The target is a DUF2141 domain-containing protein from the Sphingomonadaceae. Its binding site is made up mostly of loops, with a few strand residues, and mixes aromatic, aliphatic and charged side chains. The binder is a nanobody, and both chains are numbered sequentially rather than by an antibody scheme. All structures and binding outcomes here are computed predictions, not measurements.

Target sequence: MIPLALVAITALHAVPQRDLGKAEGACRPSETGPAFMVQVDGLKDRSGLLKLEVYPSTDADFLDDDTHLVEKGLVFRRVEVSPAMTGPVRICVRVPSPGRYAISLLHDRNGDHRFNISIDGIGFASNPKLGWSKPKASNSSAIATSGITPTVIVINYRHGLSMRPDRP

Starting nanobody: QVQLVESGGGLVQAGGSLRLSCAASGFKHDIIVMAWYRQAPGKEREWVAAIFFNGSDTKYADSVKGRFTISRDNAKNTVYLQMNSLKPEDTAVYYCYVFSLRDYWGQGTQVTVSA

Folding the sequences together gives this model.
């Protein structure tokens, strides 16, 4: 008979890396918060997957490895969905408490679960102007209330040496 | 898992040449920019040269234009800095930099140009 503590430890280690943060981030029917309702604007097309990720709002933790964040007990949330084929695209993500969070959004147009600079899109909360270095967490964050906080992320795609929205 | 392995630094007389190398491995996402920065004692780190994407575009700081050439071997994910006509003012620790959603920095390699 396996002790209860051993079963609990084994169950925790069974979560695949790609699924880290998904259970915690999934909004429920009639969700009341704290959560973001993210409207996704500027999609080039409706192909592939959208991956929304929530990080602590510090430069050290923003865009850090998901396994490292989870092992440190830091906030990490992930929602991965196919874009709706028509109409508005909205993604709901739960957060643990009201406060400031950094948010990234990847448009993985070929579904390979990696960022391909030539075909994929990327955006961040507060829609910072993108350069060729990691954006600051303070420029990539939104503030969640105890309720549902609406926010808009505009996706950027490559244009020559720039990453910017398709519509100038 | 991400590794940046720098080599090619050393001591050289003014007017001489050196070639720096930085081999990049372990990246999950596309490498967007590979670049060289340098830091002289008592100064802030400054950008030197950058190469974008598959190597089609390069940019240089004014202080090195015409003397330094950045290049990339895409098969090896290795960036090079060919430094010609070196001056004592080029003396610094040279850092490899890679941008792939996150910022990655090498440990640095010393370049010393004697008069």
């Amino acid at each position: 008979m396996i002790p209860l503590a051993l079963v609990a430890i084994t169950a925790l280690h069974a979560v695949p890396q790609r699924d880290l943060g998904k259970a915690e981030g999934a909004c429920r029917p009639s969700e009341t918060g704290p959560a973001f309702m993210v409207q996704v604007d500027g999609l080039k097309d409706r192909s592939g997957l959208l991956k929304l990720e929530v990080y602590p709002s510090t430069d050290a933790d923003f865009l850090d490895d998901d396994t490292h964040l989870v092992e440190k007990g830091l906030v990490f949330r992930r929602v991965e969905v196919s874009p709706a084929m028509t109409g508005p695209v909205r993604i709901c993500v739960r957060v643990p408490s009201p406060g400031r969070y950094a948010i990234s959004l990847l448009h993985d147009r070929n579904g390979d679960h990696r960022f391909n600079i030539s075909i994929d899109g990327i955006g961040f909360a507060s829609n910072p102007k993108l350069g060729w270095s990691k954006p600051k967490a303070s420029n990539s964050s939104a503030i969640a209330t105890s309720g549902i906080t609406p926010t808009v992320i505009v996706i950027n795609y490559r244009h020559g040496l720039s990453m910017r929205p398709d519509r100038p | 898992q991400v590794q940046l392995v720098e080599s090619g630094g050393g001591l050289v007389q003014a007017g001489g040449s050196l070639r720096l190398s930085c081999a990049a491995s372990g990246f999950k996402h596309d490498i967007i920019v590979m670049a060289w920065y340098r830091q002289a004692p008592g100064k802030e780190r400054e950008w030197v040269a950058a190469i974008f994407f598959n190597g089609s575009d390069t940019k240089y700081a004014d202080s090195v234009k015409g003397r330094f050439t950045i290049s990339r071997d895409n098969a090896k994910n290795t960036v090079y800095l060919q430094m010609n006509s070196l001056k004592p003012e080029d003396t610094a620790v040279y850092y490899c930099y890679v941008f792939s959603l996150r910022d990655y920095w090498g440990q640095g390699t010393q370049v010393t140009v004697s008069a």

In the starting model, CDR1 lies along target residues R114 to I117, CDR2 meets W132 and L161, and CDR3 reaches L63, D64, F115 and W132 to K134. Mutations always refer to the nanobody, and each step is compared with the best design so far.

The first step combines D30K, F52L and L101V, and predicted binding is far worse. Originally, D30 forms a salt bridge with target R114 and hydrogen bonds to the F115 and I117 backbone, F52 rests on W132 and L161, and L101 touches F115. The variant cannot be placed reliably. Charge reversal beside R114 and two smaller hydrophobic side chains could each contribute.

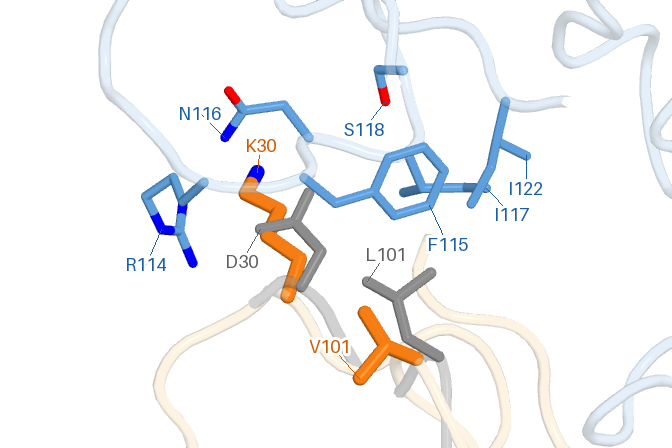
D30K and L101V near target R114 to I117, overlaid on the earlier pose, with old side chains gray, new ones orange and target residues blue. Only one of the repeated predictions is pictured each time, with dashes for its possible hydrogen bonds; the text follows the consensus of the predictions, so the two can differ.

The L101D variant is predicted to bind far worse. It replaces the leucine against target F115 with a carboxylate and yields no dependable pose. Burying a charge against an aromatic face is probably too costly.

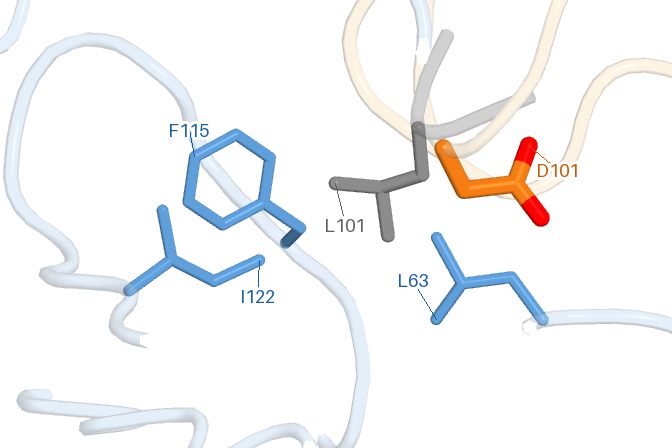
L101D near target L63, F115 and I122, overlaid on the earlier pose.

With I32T, F52L and R102K, the complex is expected to form far less readily. I32 had contacted target F115, I117 and W132, while R102 lay against L63 and paired with D64. No trustworthy pose remains. Lysine keeps the charge, but the other mutations trim hydrophobic surface, and the three effects cannot be separated.

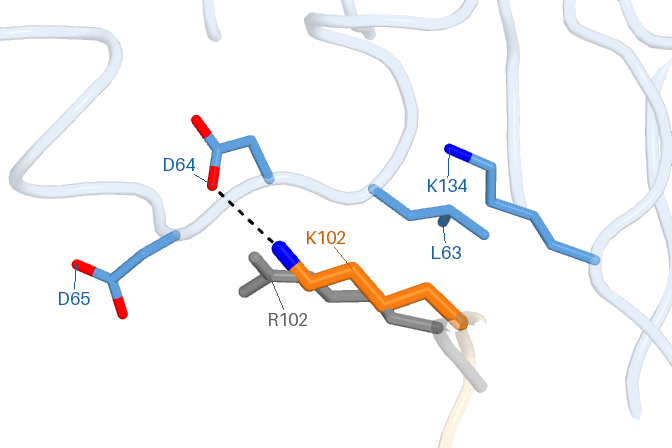
R102K near target L63, D64, D65 and K134.

The variant carrying H29N, A50G and F52R is judged better in predicted binding, and all three mutations are carried forward. N29 keeps the hydrogen bond to the target's F115 backbone but leaves R114. G50 grazes W132, where alanine had no steady contact. R52 stays on W132 and exchanges L161 for S162. The pose shifts: nanobody Y97 loses its bond to the W132 backbone, while framework residues Y37 and W47 gain backbone bonds to K134 and W132, respectively. No single mutation can be credited.

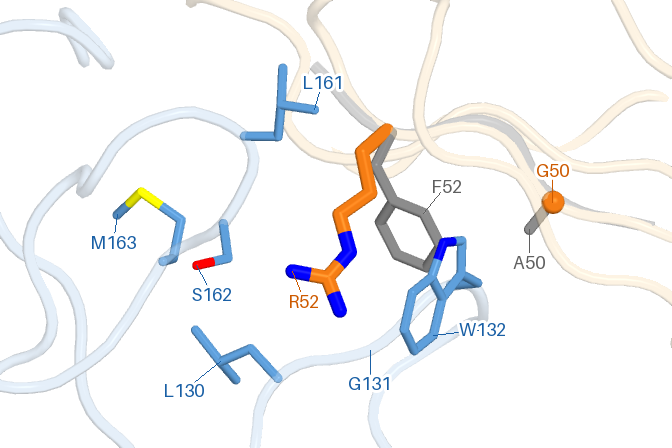
F52R and A50G near target W132 and L161 to M163, with the old binder overlaid on the new pose.

Together, D30Q, F53Y and D57M give far worse predicted binding. D30 had held the target's F115 to I117 stretch, F53 lay against I117, R158 and L161, and D57 hydrogen bonded to W132. The variant has no reliable pose. Losing two short polar side chains that make hydrogen bonds is one plausible cause.

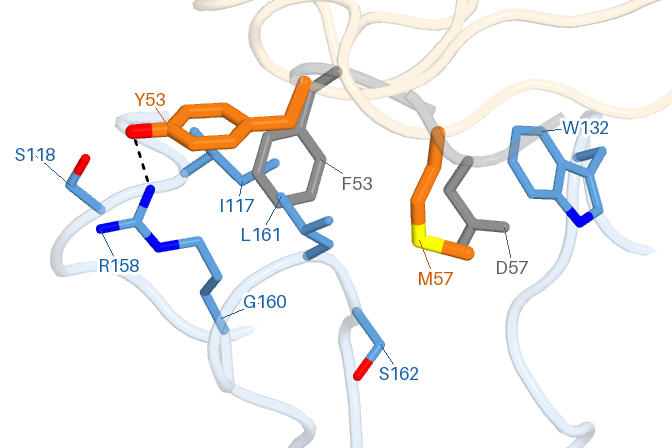
F53Y and D57M near target I117, W132, R158 and L161.

Upon I32Y, F53Y and D57Y, the modelled complex forms less readily. Y32 leaves target F115 for I117 and M163, Y53 keeps the partners of phenylalanine, and Y57 touches W132 and L161 without the aspartate's hydrogen bonds. The Y37 and W47 bonds disappear, and nanobody K28 approaches the like-charged R114. The added bulk may fit poorly.

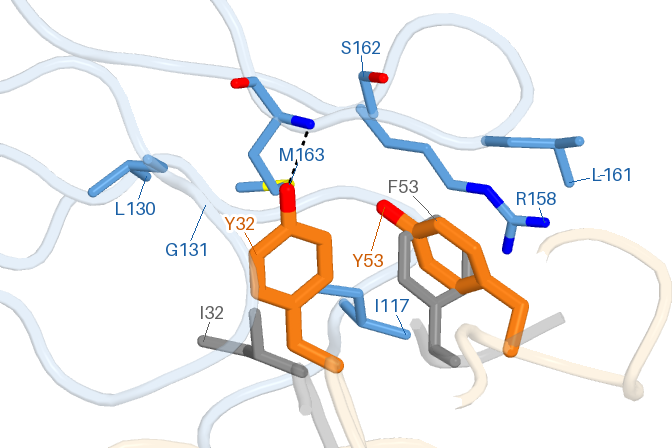
F53Y and I32Y near target I117, R158, L161 and M163.

Predicted binding of the D30G variant is judged worse. Glycine retains the backbone-to-backbone bond with target F115, but loses the packing along F115 to I117 and the bond to the I117 backbone. This suggests that the aspartate side chain itself helps secure CDR1.

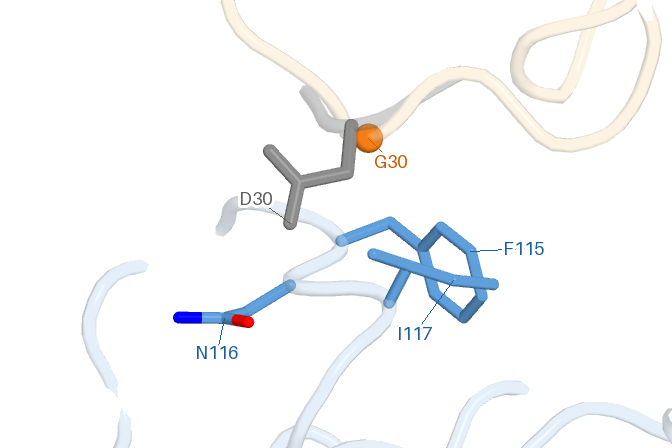
D30G beside target F115, N116 and I117.

The K59I variant is predicted to bind far worse. Both side chains touch target W132, although the nanobody's Y37 and W47 bonds are lost. A flexible lysine may suit the indole better than a branched isoleucine, but the contacts do not account for so large a drop.

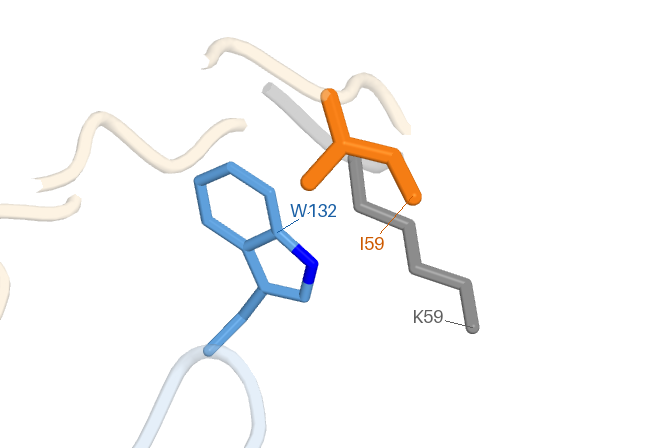
K59I beside target W132.

With N54W, K59F and D103W, the complex is expected to form far less readily. N54 had touched target L161, K59 lay on W132, and D103 formed a salt bridge with K134. No credible pose emerges. Three large rings may crowd the interface, and the charge pair is necessarily lost.

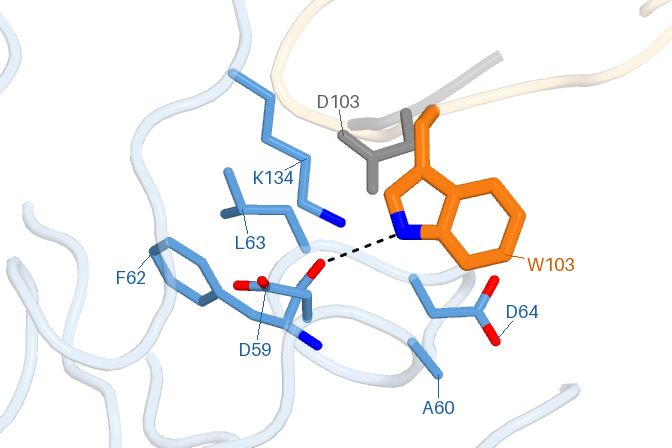
D103W near target L63, D64 and K134.

The R52H variant is rated worse in predicted binding. Histidine stays on target W132 and gains a bond to the G131 backbone, but no longer reaches S162. The length of arginine appears useful for spanning the two target segments.

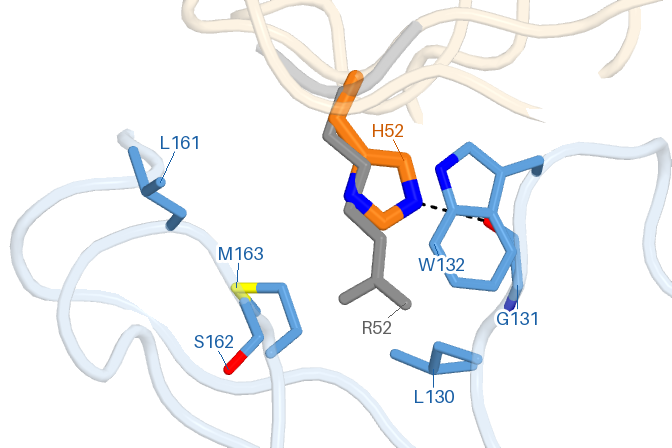
R52H near target G131, W132 and S162.

The I51R variant also binds worse in the model. Either residue only brushes target W132, yet neighbouring R52 loses S162 and the Y37 bond to K134 goes. The effect is probably indirect, since this position usually faces into the nanobody fold.

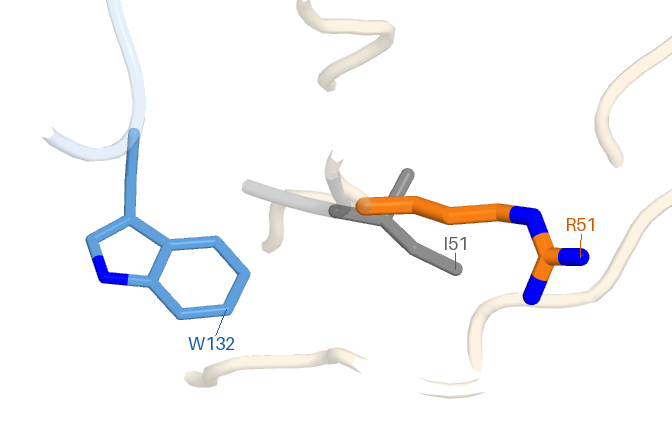
I51R near target W132.

Upon I32L, R52P and T58V, the predicted complex forms less readily. L32 keeps target F115 and adds I122, while position 58 remains marginal to W132. P52 keeps W132 but loses S162, and nanobody D57 gives up a hydrogen bond to W132 and its contact with L161. Proline may distort CDR2, though it is not tested alone.

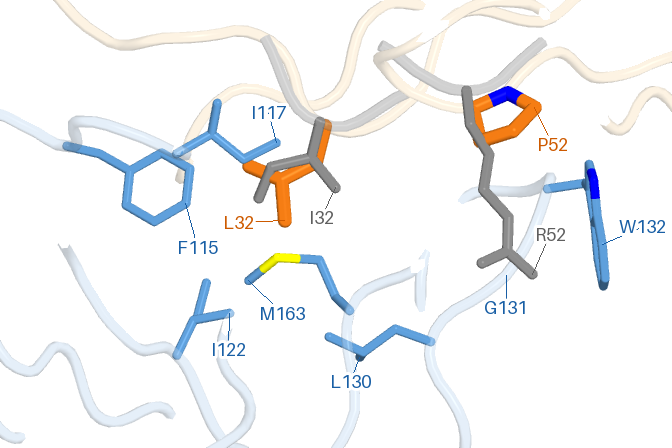
R52P and I32L near target F115, I122, W132 and M163.

The combination of D30F, D57L and F99Y is judged far worse in predicted binding. F30 loses the bond to the target's I117 backbone, and L57 touches W132 without hydrogen bonding. F99 had sat among L63, I122, F124 and P135, whereas Y99 lies on S133 and K134. The loss at position 30 echoes D30G, but its share is unknown.

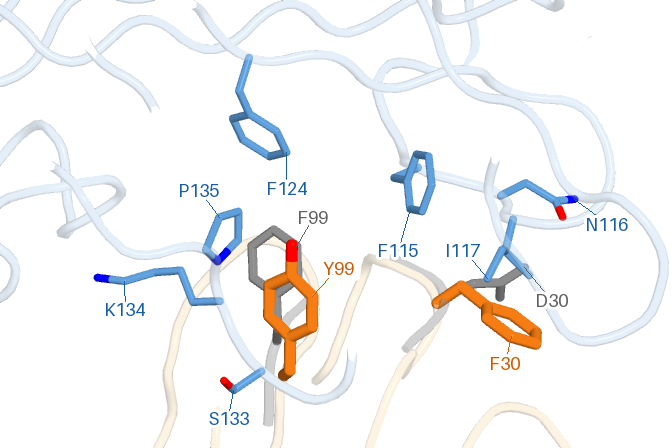
F99Y and D30F near target F115 to I117 and S133 to P135.

The G50E variant is predicted to bind far worse and has no settled pose. Glycine only skims target W132, so a long, charged side chain probably takes up space that the indole needs.

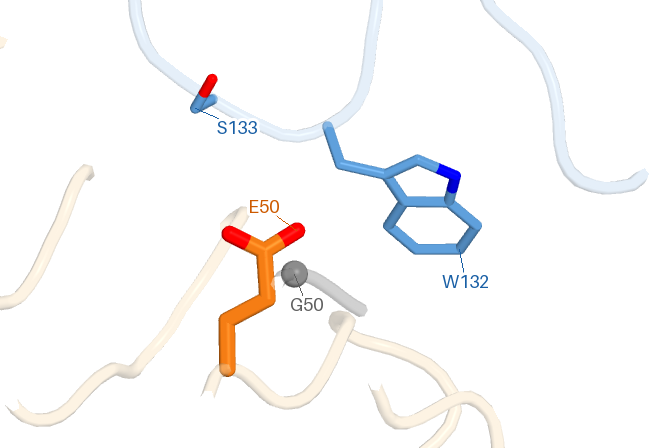
G50E near target W132 and S133.

With I31V, K59S and L101Y, the complex is expected to form far less readily. Position 31 remains at the edge of target I117, and S59 still touches W132. Y101 keeps the target's L106 and reaches its K51 and E53, but abandons F115. Both that loss and the shortening of K59 agree with earlier single mutations, so either could contribute.

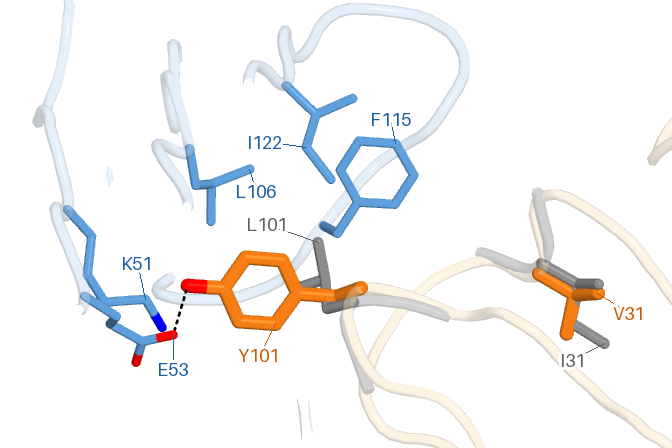
L101Y and I31V near target K51, E53, L106 and F115.

The F99L variant is rated better in predicted binding and becomes the best design so far. Leucine leaves target L63, I122, F124 and P135 for S133 and K134. Nanobody I32 regains I117, and Y97 touches S133 and bonds to the K134 backbone. The smaller side chain may let these neighbours settle, although Y99 made similar contacts in a variant that fared poorly. The Y37 and W47 bonds vanish here too, so their loss alone cannot explain the earlier declines.

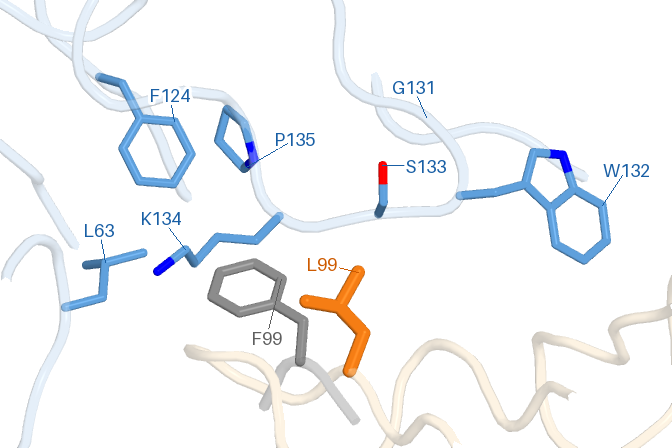
F99L near target L63, F124, S133, K134 and P135.

The F53E variant is predicted to bind about as well and is not kept. Glutamate retains target I117 and trades contacts with L161, S162 and M163 for a salt bridge with R158. The charge pair apparently offsets the lost packing.

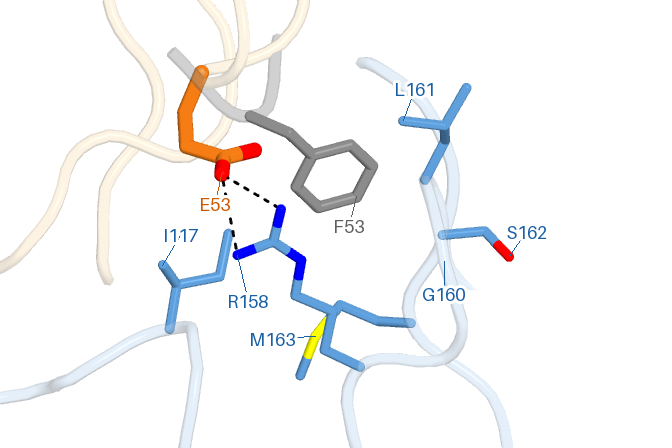
F53E near target I117, R158 and L161 to M163.

The best design overall carries H29N, A50G, F52R and F99L. Its predicted binding is far better than that of the starting nanobody, and its interface is modelled with confidence.

Final nanobody: QVQLVESGGGLVQAGGSLRLSCAASGFKNDIIVMAWYRQAPGKEREWVAGIRFNGSDTKYADSVKGRFTISRDNAKNTVYLQMNSLKPEDTAVYYCYVLSLRDYWGQGTQVTVSA

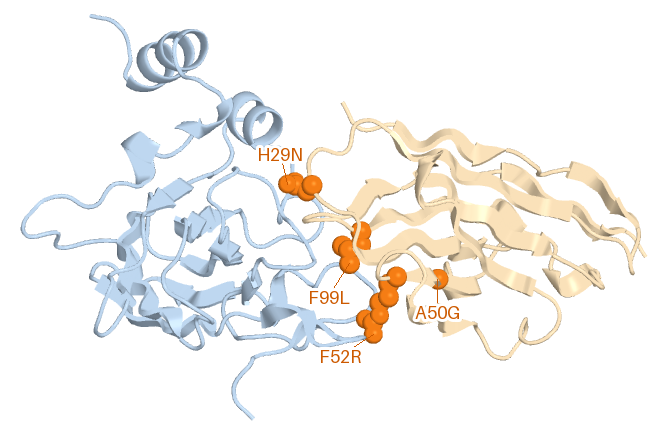
The final complex, with the target pale blue, the nanobody pale orange and the mutated side chains as orange spheres.

The predictions favor a binder that grips the target's F115 to I117 loop and surrounds W132. At the loop, they favor aspartate at nanobody position 30 for backbone hydrogen bonding, with aliphatic I32 and L101 against F115. Around W132, they favor little bulk at 50, a long arginine at 52 and lysine at 59, supported by I51. D57 is probably worth keeping, though it was only changed in combination. Leucine is preferred to phenylalanine at 99, beside target S133 and K134, while R102 and D103 complement the charges of target D64 and K134. Position 53, facing target I117 and R158, accepts either phenylalanine or glutamate. The predictions argue against acidic side chains at 50 or 101, removal of the side chain at 30, isoleucine at 59, and the addition of several large aromatic residues at once.